Swapping residues in a minibinder against a PPOX class oxidoreductase

The target is a PPOX class F420-dependent oxidoreductase from Nitrososphaeria.

Target sequence: MSKEEIIDFLNQGTMTAKVSTASASGVPHVAPVWFMIDNNNNNNNESSRPKNRDDGDLVLVFTTSEKSVKAKQLLGNPKVSVCIDDQKPPYSFVIINGIAEIEHNPDHDVLLKYTTKLAEKYMGKENSERFGRRNAVEGELVVRIKPTKIIAQKNVSD

Starting binder: SILGEALSKIKEVFENADEAISDNEFQAYVMSRVQGESEEVKKMAVQLMVEYTKKELREIVKKYFGQ

Predicted starting complex, target first:
């Protein structure tokens, strides 16, 4: 799959991301989350900052409670693997291995932006503002997954 | 009833989820649980979550099925 096809796949419909985390000692955890793609990395040739060498412009974003198992595990071990799959024939999937960056104590307007966009994706535009405000609470973290490797296959059964 | 079926699926989320889940994770779990239900049940689940928070729905479920 091309990068454009991967982005289109991840943005379509209401598939959840199955996020796999592990403790520092390797105890695994997996949970479904609502996610969005934040393709806001500027590949600016004028910048002195190093460009992402692995074409890692794609960033997955989800929010979770600071008290959740996944949040606690990511604090001690930022390595993450994510699976998004289409259960309908002809079956397609994207697997993202990456490093999680946790925004602790996010600015409320930043958090509200993400919770509102997530609510729009999964609950519809008519519900986005109400769920966005409800979900943007103290103790909610913003987690950004920066890919180190992407495995993607479309039309598996074709 | 449609209300009873929707509340039953919400009850299953409380019975099976880590209590440290956020409201958006609760919403995700409810929508996953109703995926195989009728459109009327799916709409009722959404309406319940529009009107009530996770905390309020926990109490509503207890009263409806319970005690």
């Amino acid at each position: 799959m091309s990068k454009e096809e991967i982005i289109d796949f991840l943005n379509q419909g209401t598939m959840t991301a199955k996020v796999s985390t592990a403790s520092a000692s390797g105890v695994p955890h997996v949970a479904p989350v609502w996610f969005m793609i934040d393709n806001n990395n500027n590949n600016n040739n004028e910048s002195s900052r190093p460009k992402n060498r692995d074409d890692g412009d794609l960033v997955l974003v989800f929010t979770t409670s600071e008290k959740s198992v996944k949040a606690k595990q990511l604090l001690g071990n930022p390595k993450v693997s994510v699976c998004i799959d289409d259960q309908k024939p002809p079956y397609s999937f994207v697997i993202i291995n990456g490093i999680a960056e946790i925004e602790h104590n996010p600015d409320h307007d930043v958090l509200l932006k993400y919770t509102t966009k997530l609510a729009e994706k999964y609950m519809g535009k008519e519900n986005s503002e109400r769920f966005g405000r409800r979900n943007a609470v103290e103790g909610e973290l913003v987690v950004r997954i920066k890919p180190t490797k992407i495995i993607a296959q479309k039309n598996v059964s074709d | 009833s449609i209300l009873g079926e929707a509340l039953s699926k919400i009850k299953e989320v409380f019975e099976n989820a880590d209590e440290a889940i956020s409201d958006n994770e609760f919403q995700a779990y409810v929508m996953s649980r109703v995926q195989g239900e009728s459109e009327e049940v799916k709409k009722m689940a959404v309406q319940l979550m529009v009107e009530y928070t996770k905390k309020e729905l926990r109490e509503i479920v207890k009263k409806y099925f319970g005690q």

All structures and binding effects here are computed rather than measured, so they could be mistaken.

Round 1 makes the binder swaps S22→T + G66→K. Loop residue S22 rests against target S65 and hydrogen-bonds to target E140, while G66 has no lasting contact. Judged against the baseline, here the starting binder, the predicted hold is far looser. No reliable bound structure emerges. Threonine's extra methyl may crowd the loop, but either swap could be responsible.

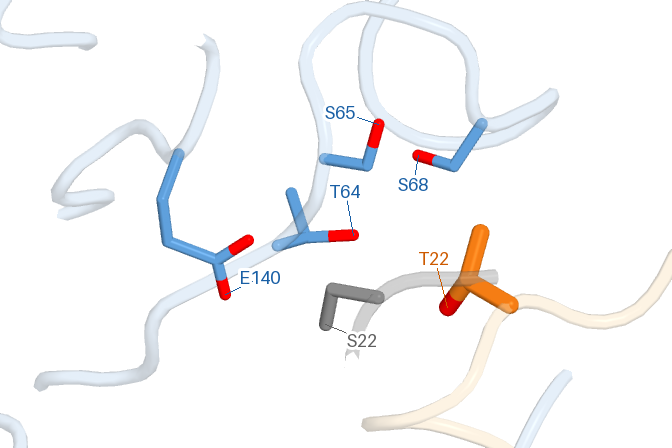
S22→T near target T64, S65, S68 and E140, with the old side chain gray, the new one orange and target residues blue. Each close-up shows one of several predicted models, with close polar atoms joined by dashes; the discussion ignores those that don't recur across predictions.

Round 2 is A20→N + E25→F + Q27→L + T53→D. On the target, A20 touches K67, E25 hydrogen-bonds to T64 and salt-bridges K70, Q27 lies against W34 and F131 and hydrogen-bonds to N135, and T53 grazes R134. This variant is predicted to be a far weaker binder than the baseline. Its placement is uncertain, but phenylalanine and leucine side chains cannot make those polar bonds, a plausible cost.

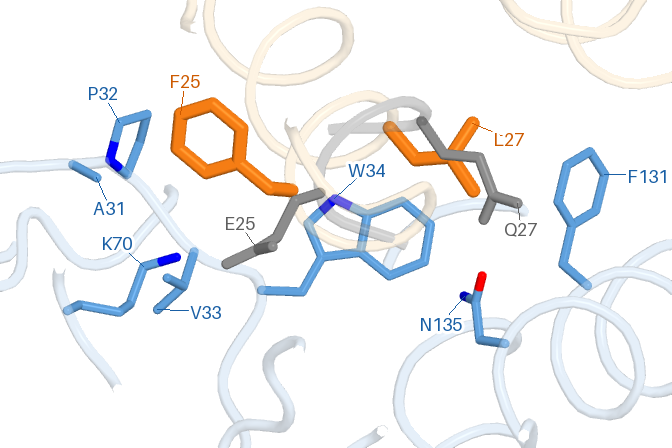
Q27→L and E25→F among target P32, W34, K70, F131 and N135.

Round 3 is E25→D + Q35→E, both in the binder's second helix. E25 holds target T64 and K70, and Q35 has no regular partner. On a quick pass, the pair seems to help predicted binding greatly. D25 keeps both partners and adds a hydrogen bond to the target's S65 backbone, despite the like charge of E140 nearby. E35 hydrogen-bonds to target T16, salt-bridges K18 and touches Q87, though it sits near acidic D85. Both acids find complementary partners, which probably outweighs the repulsion. This becomes the baseline.

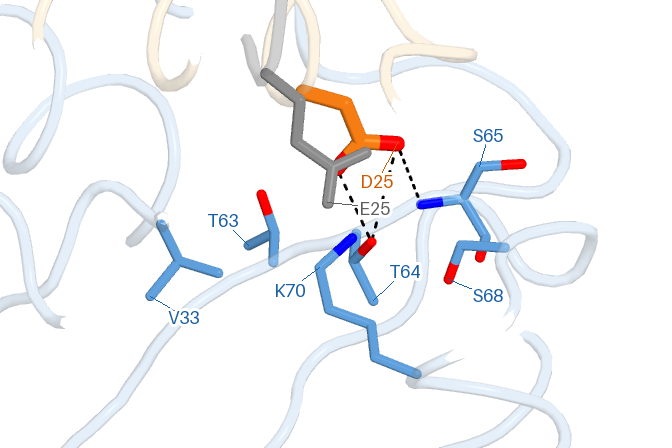
E25→D beside target T63, T64, S65 and K70.

Round 4 is N24→V + M31→I + E35→Q + V46→K. On the target, N24 hydrogen-bonds to T63 and touches N135, M31 contacts T16, W34 and Y122, E35 holds T16 and K18, and V46 meets M123. With these applied, computed binding weakens. V24 touches target W34 and N135 without hydrogen bonds, I31 misses Y122, Q35 only brushes M15, and K46 still meets M123. The lost polar bonds are likely contributors, and the baseline stays.

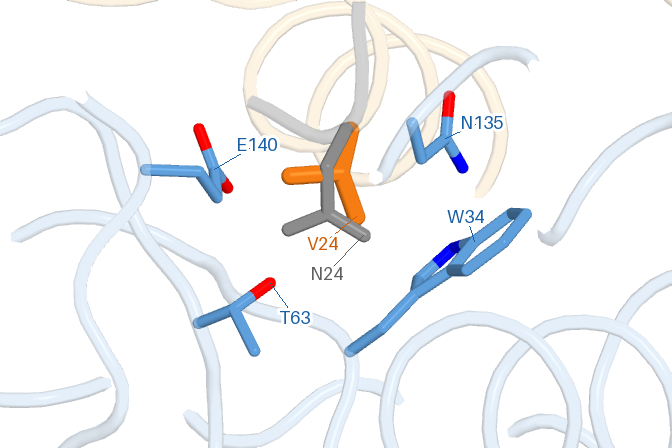
N24→V among target W34, T63, N135 and E140.

Round 5 is D23→Q + K54→R. D23 salt-bridges target R134, which K54 only skims. Against the baseline, the modelled grip is much looser. Q23 just grazes target N135, R54 finds no partner, and binder N24, M31 and S32 also lose some packing. Neutralizing the acid that faces an arginine is the likeliest cause.

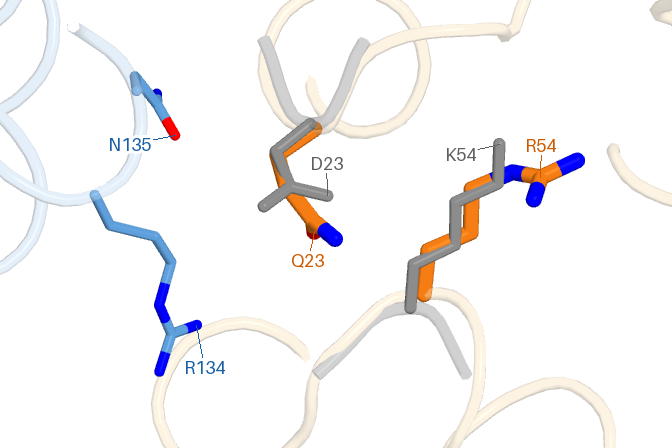
D23→Q and K54→R with target R134 and N135.

Round 6 is E19→T + S22→H + N24→L + D25→H. On the target, E19 lies along H29, S68 and V69, bonding to the V69 backbone and salt-bridging K70. The other three supply the bonds to target E140, T63, T64, S65 and K70. The variant is expected to bind far more weakly than the baseline. It has no dependable pose, perhaps because so much of the polar network changes at once.

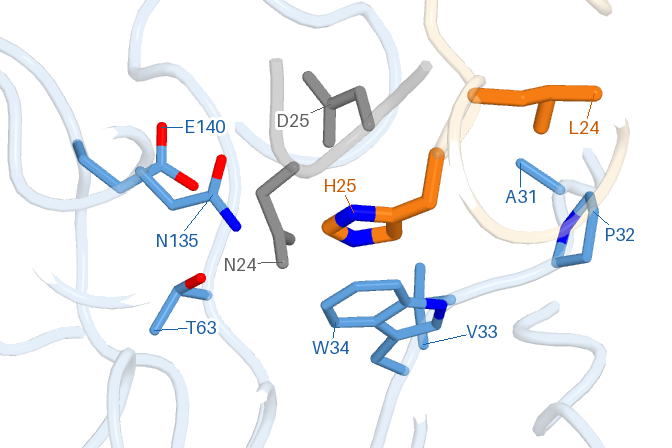
D25→H and N24→L near target V33, W34, T63, N135 and E140.

Round 7 is E19→K + K54→L. E19 pairs with target K70, and K54 sits at the fringe of target R134. At first look, these seem to hurt predicted binding. Neither new residue keeps a contact, and binder I21 slips off target S68. A lysine replacing K70's acidic partner would plausibly be repelled.

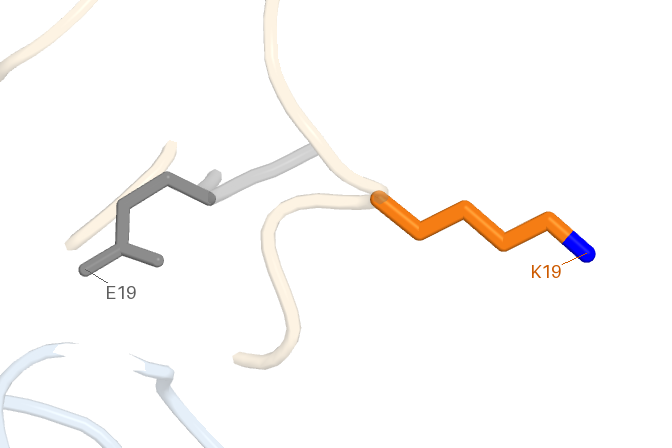
E19→K with the old binder laid onto the new pose and no target residue close enough to draw.

Round 8 is I21→S + Q27→G. I21 leans on target S65, K67 and S68, while Q27 spans target W34, F131 and N135. Once both are made, the interaction should weaken. S21 makes no stable contact, and G27 has only a backbone hydrogen bond to target W34. Binder D18 and A20 pick up contacts, apparently too little to replace the missing side chains.

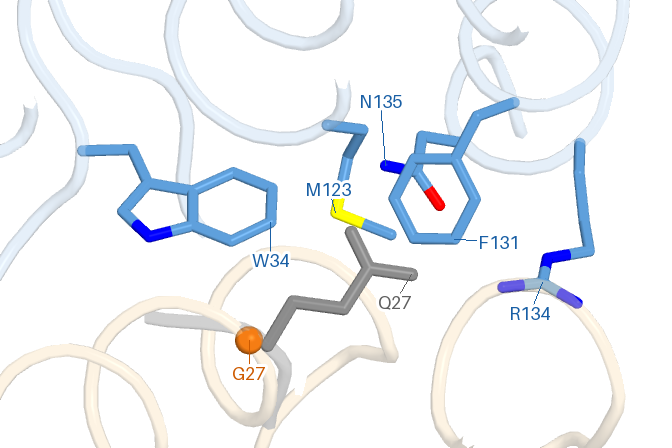
Q27→G facing target W34, F131 and N135.

Round 9 is S22→D + Y52→H. S22 hydrogen-bonds to target E140, and Y52 lightly touches target R134. Compared with the baseline, the predicted hold is far looser. The binder cannot be placed reliably. Aspartate beside E140 could be repelled, although the earlier losses involving position 22 suggest that fit may matter too.

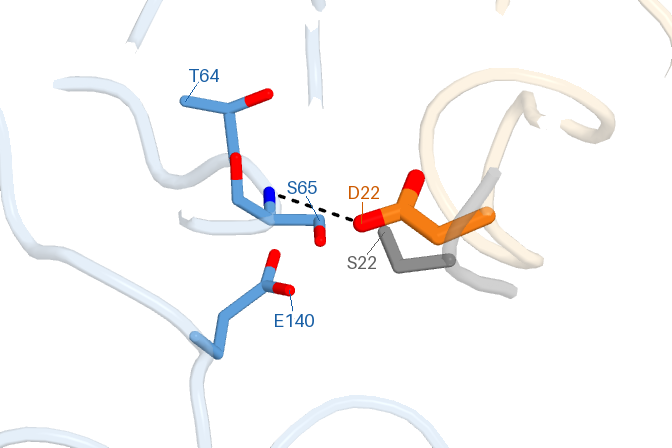
S22→D beside target T64, S65 and E140.

Round 10 is D23→G + Y52→F. Both old residues face target R134, D23 through a salt bridge and Y52 only marginally. This variant is modelled as a weaker binder than the baseline. F52 stays marginal and G23 merely brushes target N135. That points to the missing salt bridge, though glycine may also loosen the helix.

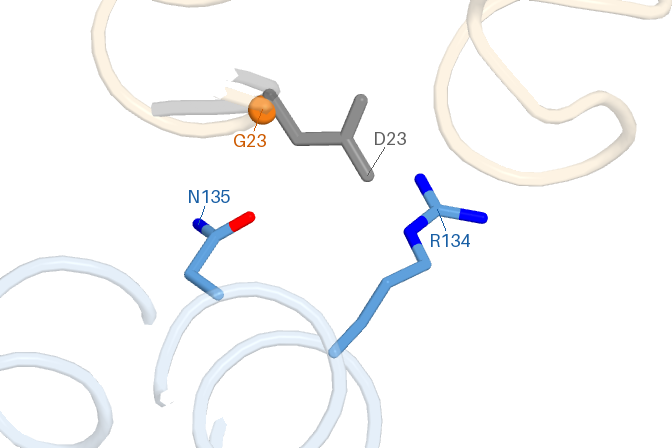
D23→G near target R134 and N135.

Round 11 is D23→Y + V50→K. D23 pairs with target R134, and V50, in the third helix, rests on target N127 and F131. The quick read is that they hurt predicted binding. Y23 lies against target R134, and K50 contacts M123 and F131, with a backbone hydrogen bond to R130. Binder Q27 and M49 lose some packing. A ring apparently does not replace the acid, though K50 may share the blame.

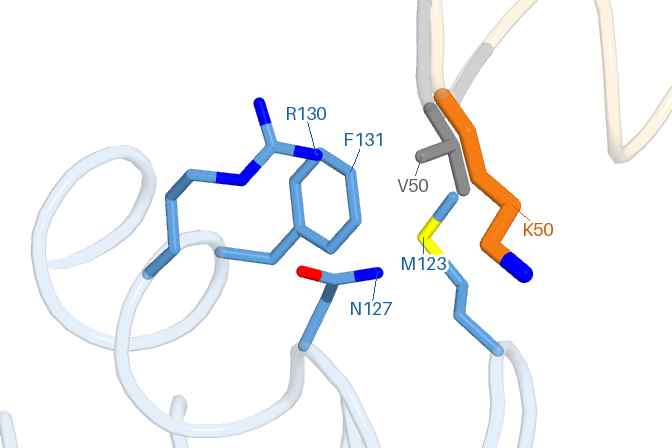
V50→K among target M123, N127, R130 and F131.

Round 12 is E19→Y + Q27→L + M49→W + T53→D. On the target, E19 pairs with K70, Q27 bonds to N135 beside W34 and F131, M49 touches M123 with a backbone bond to R134, and T53 skims R134. With these in place, binding should weaken sharply. No trustworthy complex results. Lost polar bonds and tryptophan's bulk are both suspects.

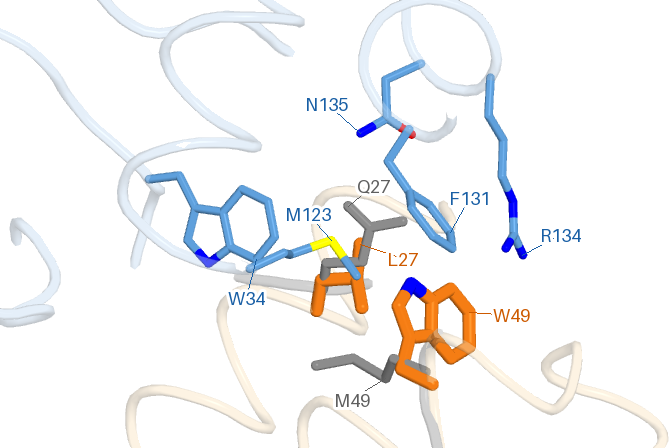
Q27→L and M49→W near target W34, M123, F131, R134 and N135.

Round 13 is S22→A + Y29→R + Y52→F + K54→Q. S22 bonds to target E140, Y29 covers target A31 and P32, and the other two hardly reach target R134. Set against the baseline, the computed hold is much looser. The pose is again unresolved. Alanine lacks serine's hydroxyl, and arginine probably suits that nonpolar patch less well than a ring.

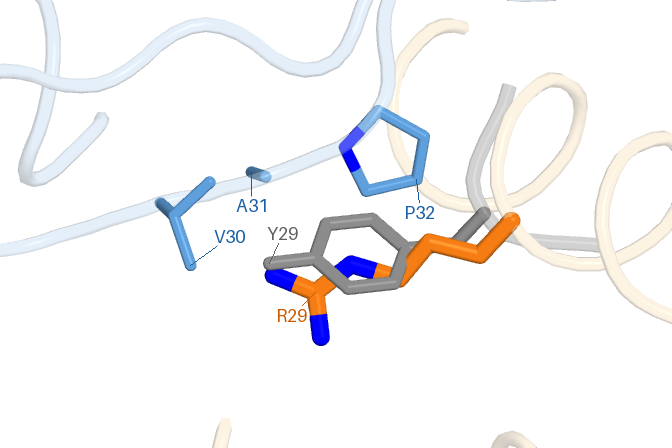
Y29→R beside target V30, A31 and P32.

Round 14 is N24→T + M31→F. N24 bonds to target T63 and touches N135, while M31 sits against target T16, W34 and Y122. This variant is predicted to be a stronger binder than the baseline. T24 trades target T63 for hydrogen bonds to N135 and E140. F31 keeps target W34 and Y122 and reaches T14 and M123 instead of T16. Unlike valine or leucine, threonine keeps position 24 polar, and phenylalanine likely fills the aromatic patch better. Both swaps join the baseline.

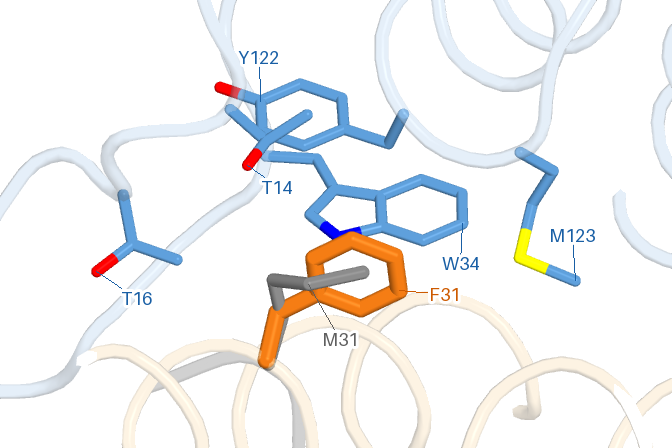
M31→F among target T14, T16, W34, Y122 and M123.

Round 15 is S22→E + F31→L + S32→T + Y52→H. On the target, S22 bonds to E140, F31 spans T14, W34, Y122 and M123, S32 touches P32, and Y52 grazes R134. On a quick pass, the set seems to hurt predicted binding badly. E22 touches target S65 without the E140 bond, and L31 keeps only W34 and Y122. T32 adds a hydrogen bond to target T16, H52 stays peripheral, and binder E19 and I21 lose contacts. The losses at 22 and 31 probably dominate.

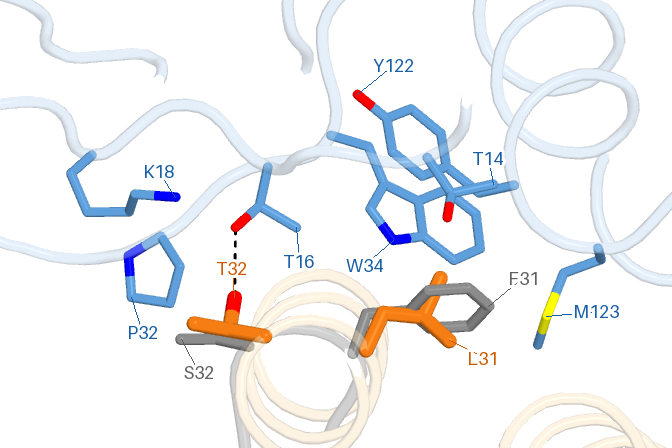
F31→L and S32→T near target T14, T16, P32, W34, Y122 and M123.

Round 16 is A20→G + V46→K + M49→L + F65→V. V46 and M49 flank target M123, M49 also has a backbone bond to target R134, and A20 and F65 make no lasting contact. When these are applied, binding should strengthen. K46 keeps its packing and hydrogen-bonds to the target's M123 backbone. L49 retains only M123, while G20 and V65 remain uninvolved. Binder T24, S32 and E35 gain contacts as E19 and I21 lose some. The lysine's new bond may help, but the same swap lacked it in round 4's loss, so credit stays shared. All four carry forward.

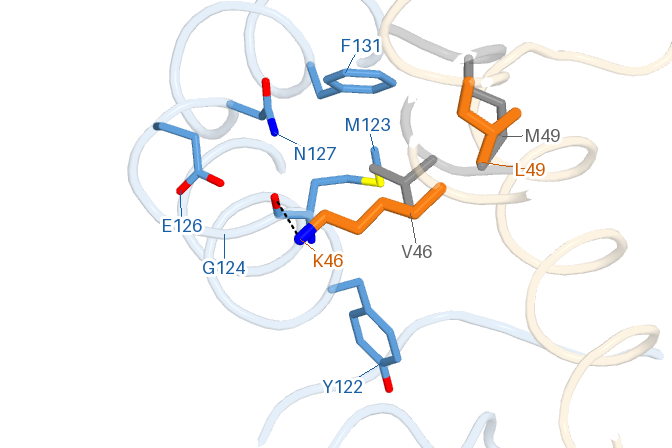
V46→K and M49→L around target Y122, M123, G124 and F131.

Round 17 is S22→E + S32→D. S22 now only brushes target S65 and E140, and S32 nestles against target T16 and P32. Judged against the baseline, the predicted hold is looser. E22 rests on target S65, D32 keeps only P32, and binder E35 loses its hydrogen bonds to target T16. Despite gains elsewhere, an acid at 32 may unsettle the nearby E35.

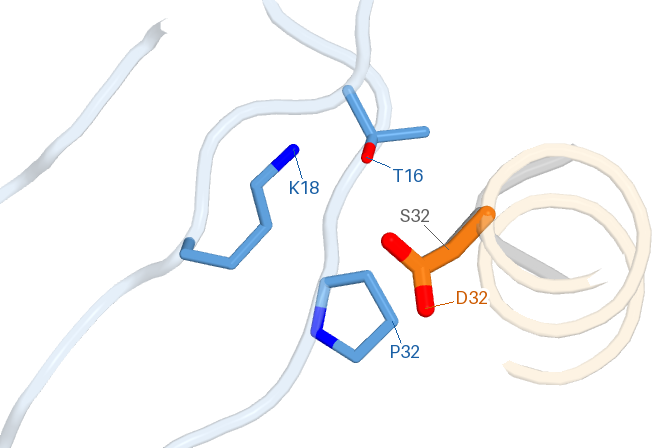
S32→D near target T16, K18 and P32.

The best design overall comes from round 16 and is predicted to bind far better than the start. It carries A20→G + N24→T + E25→D + M31→F + Q35→E + V46→K + M49→L + F65→V.

Final binder: SILGEALSKIKEVFENADEGISDTDFQAYVFSRVEGESEEVKKMAKQLLVEYTKKELREIVKKYVGQ

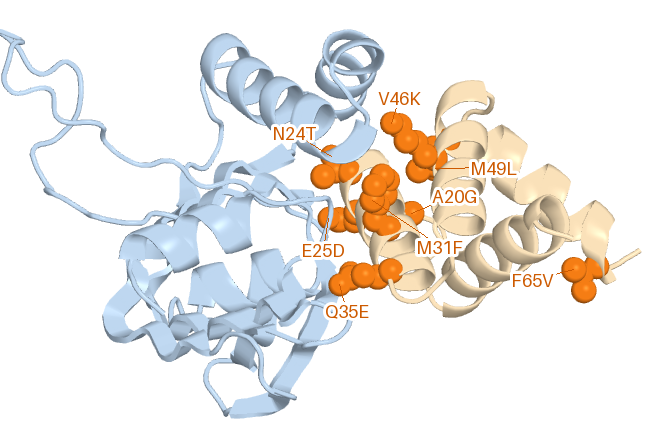
The whole final complex, with the target pale blue, the binder pale orange and side chains that differ from the start as orange spheres.

The predictions favor a binder whose second helix combines nonpolar packing with polar anchors. In the middle, binder F31 covers target W34, Y122 and M123, A28 sits against target V33 and W34, Y29 covers target P32, and Q27 packs by target W34 and F131 while bonding to N135. Acids are favored at binder 25 for target T64 and K70, at 35 for target T16 and K18, and at 23 beside target R134. Small polar side chains suit 24, near target N135 and E140, and 32, near target T16 and P32. From the third helix, binder K46, L49 and V50 offer aliphatic surface to target M123 and F131.

The predictions argue against removing those acids, reversing the charge at binder 19, making 24 or 27 nonpolar, replacing the ring at 31 with an aliphatic side chain, or putting an acid at 32. Every variant that replaces binder S22 also fares worse. Since swaps always come in groups, these preferences are inferences rather than isolated effects.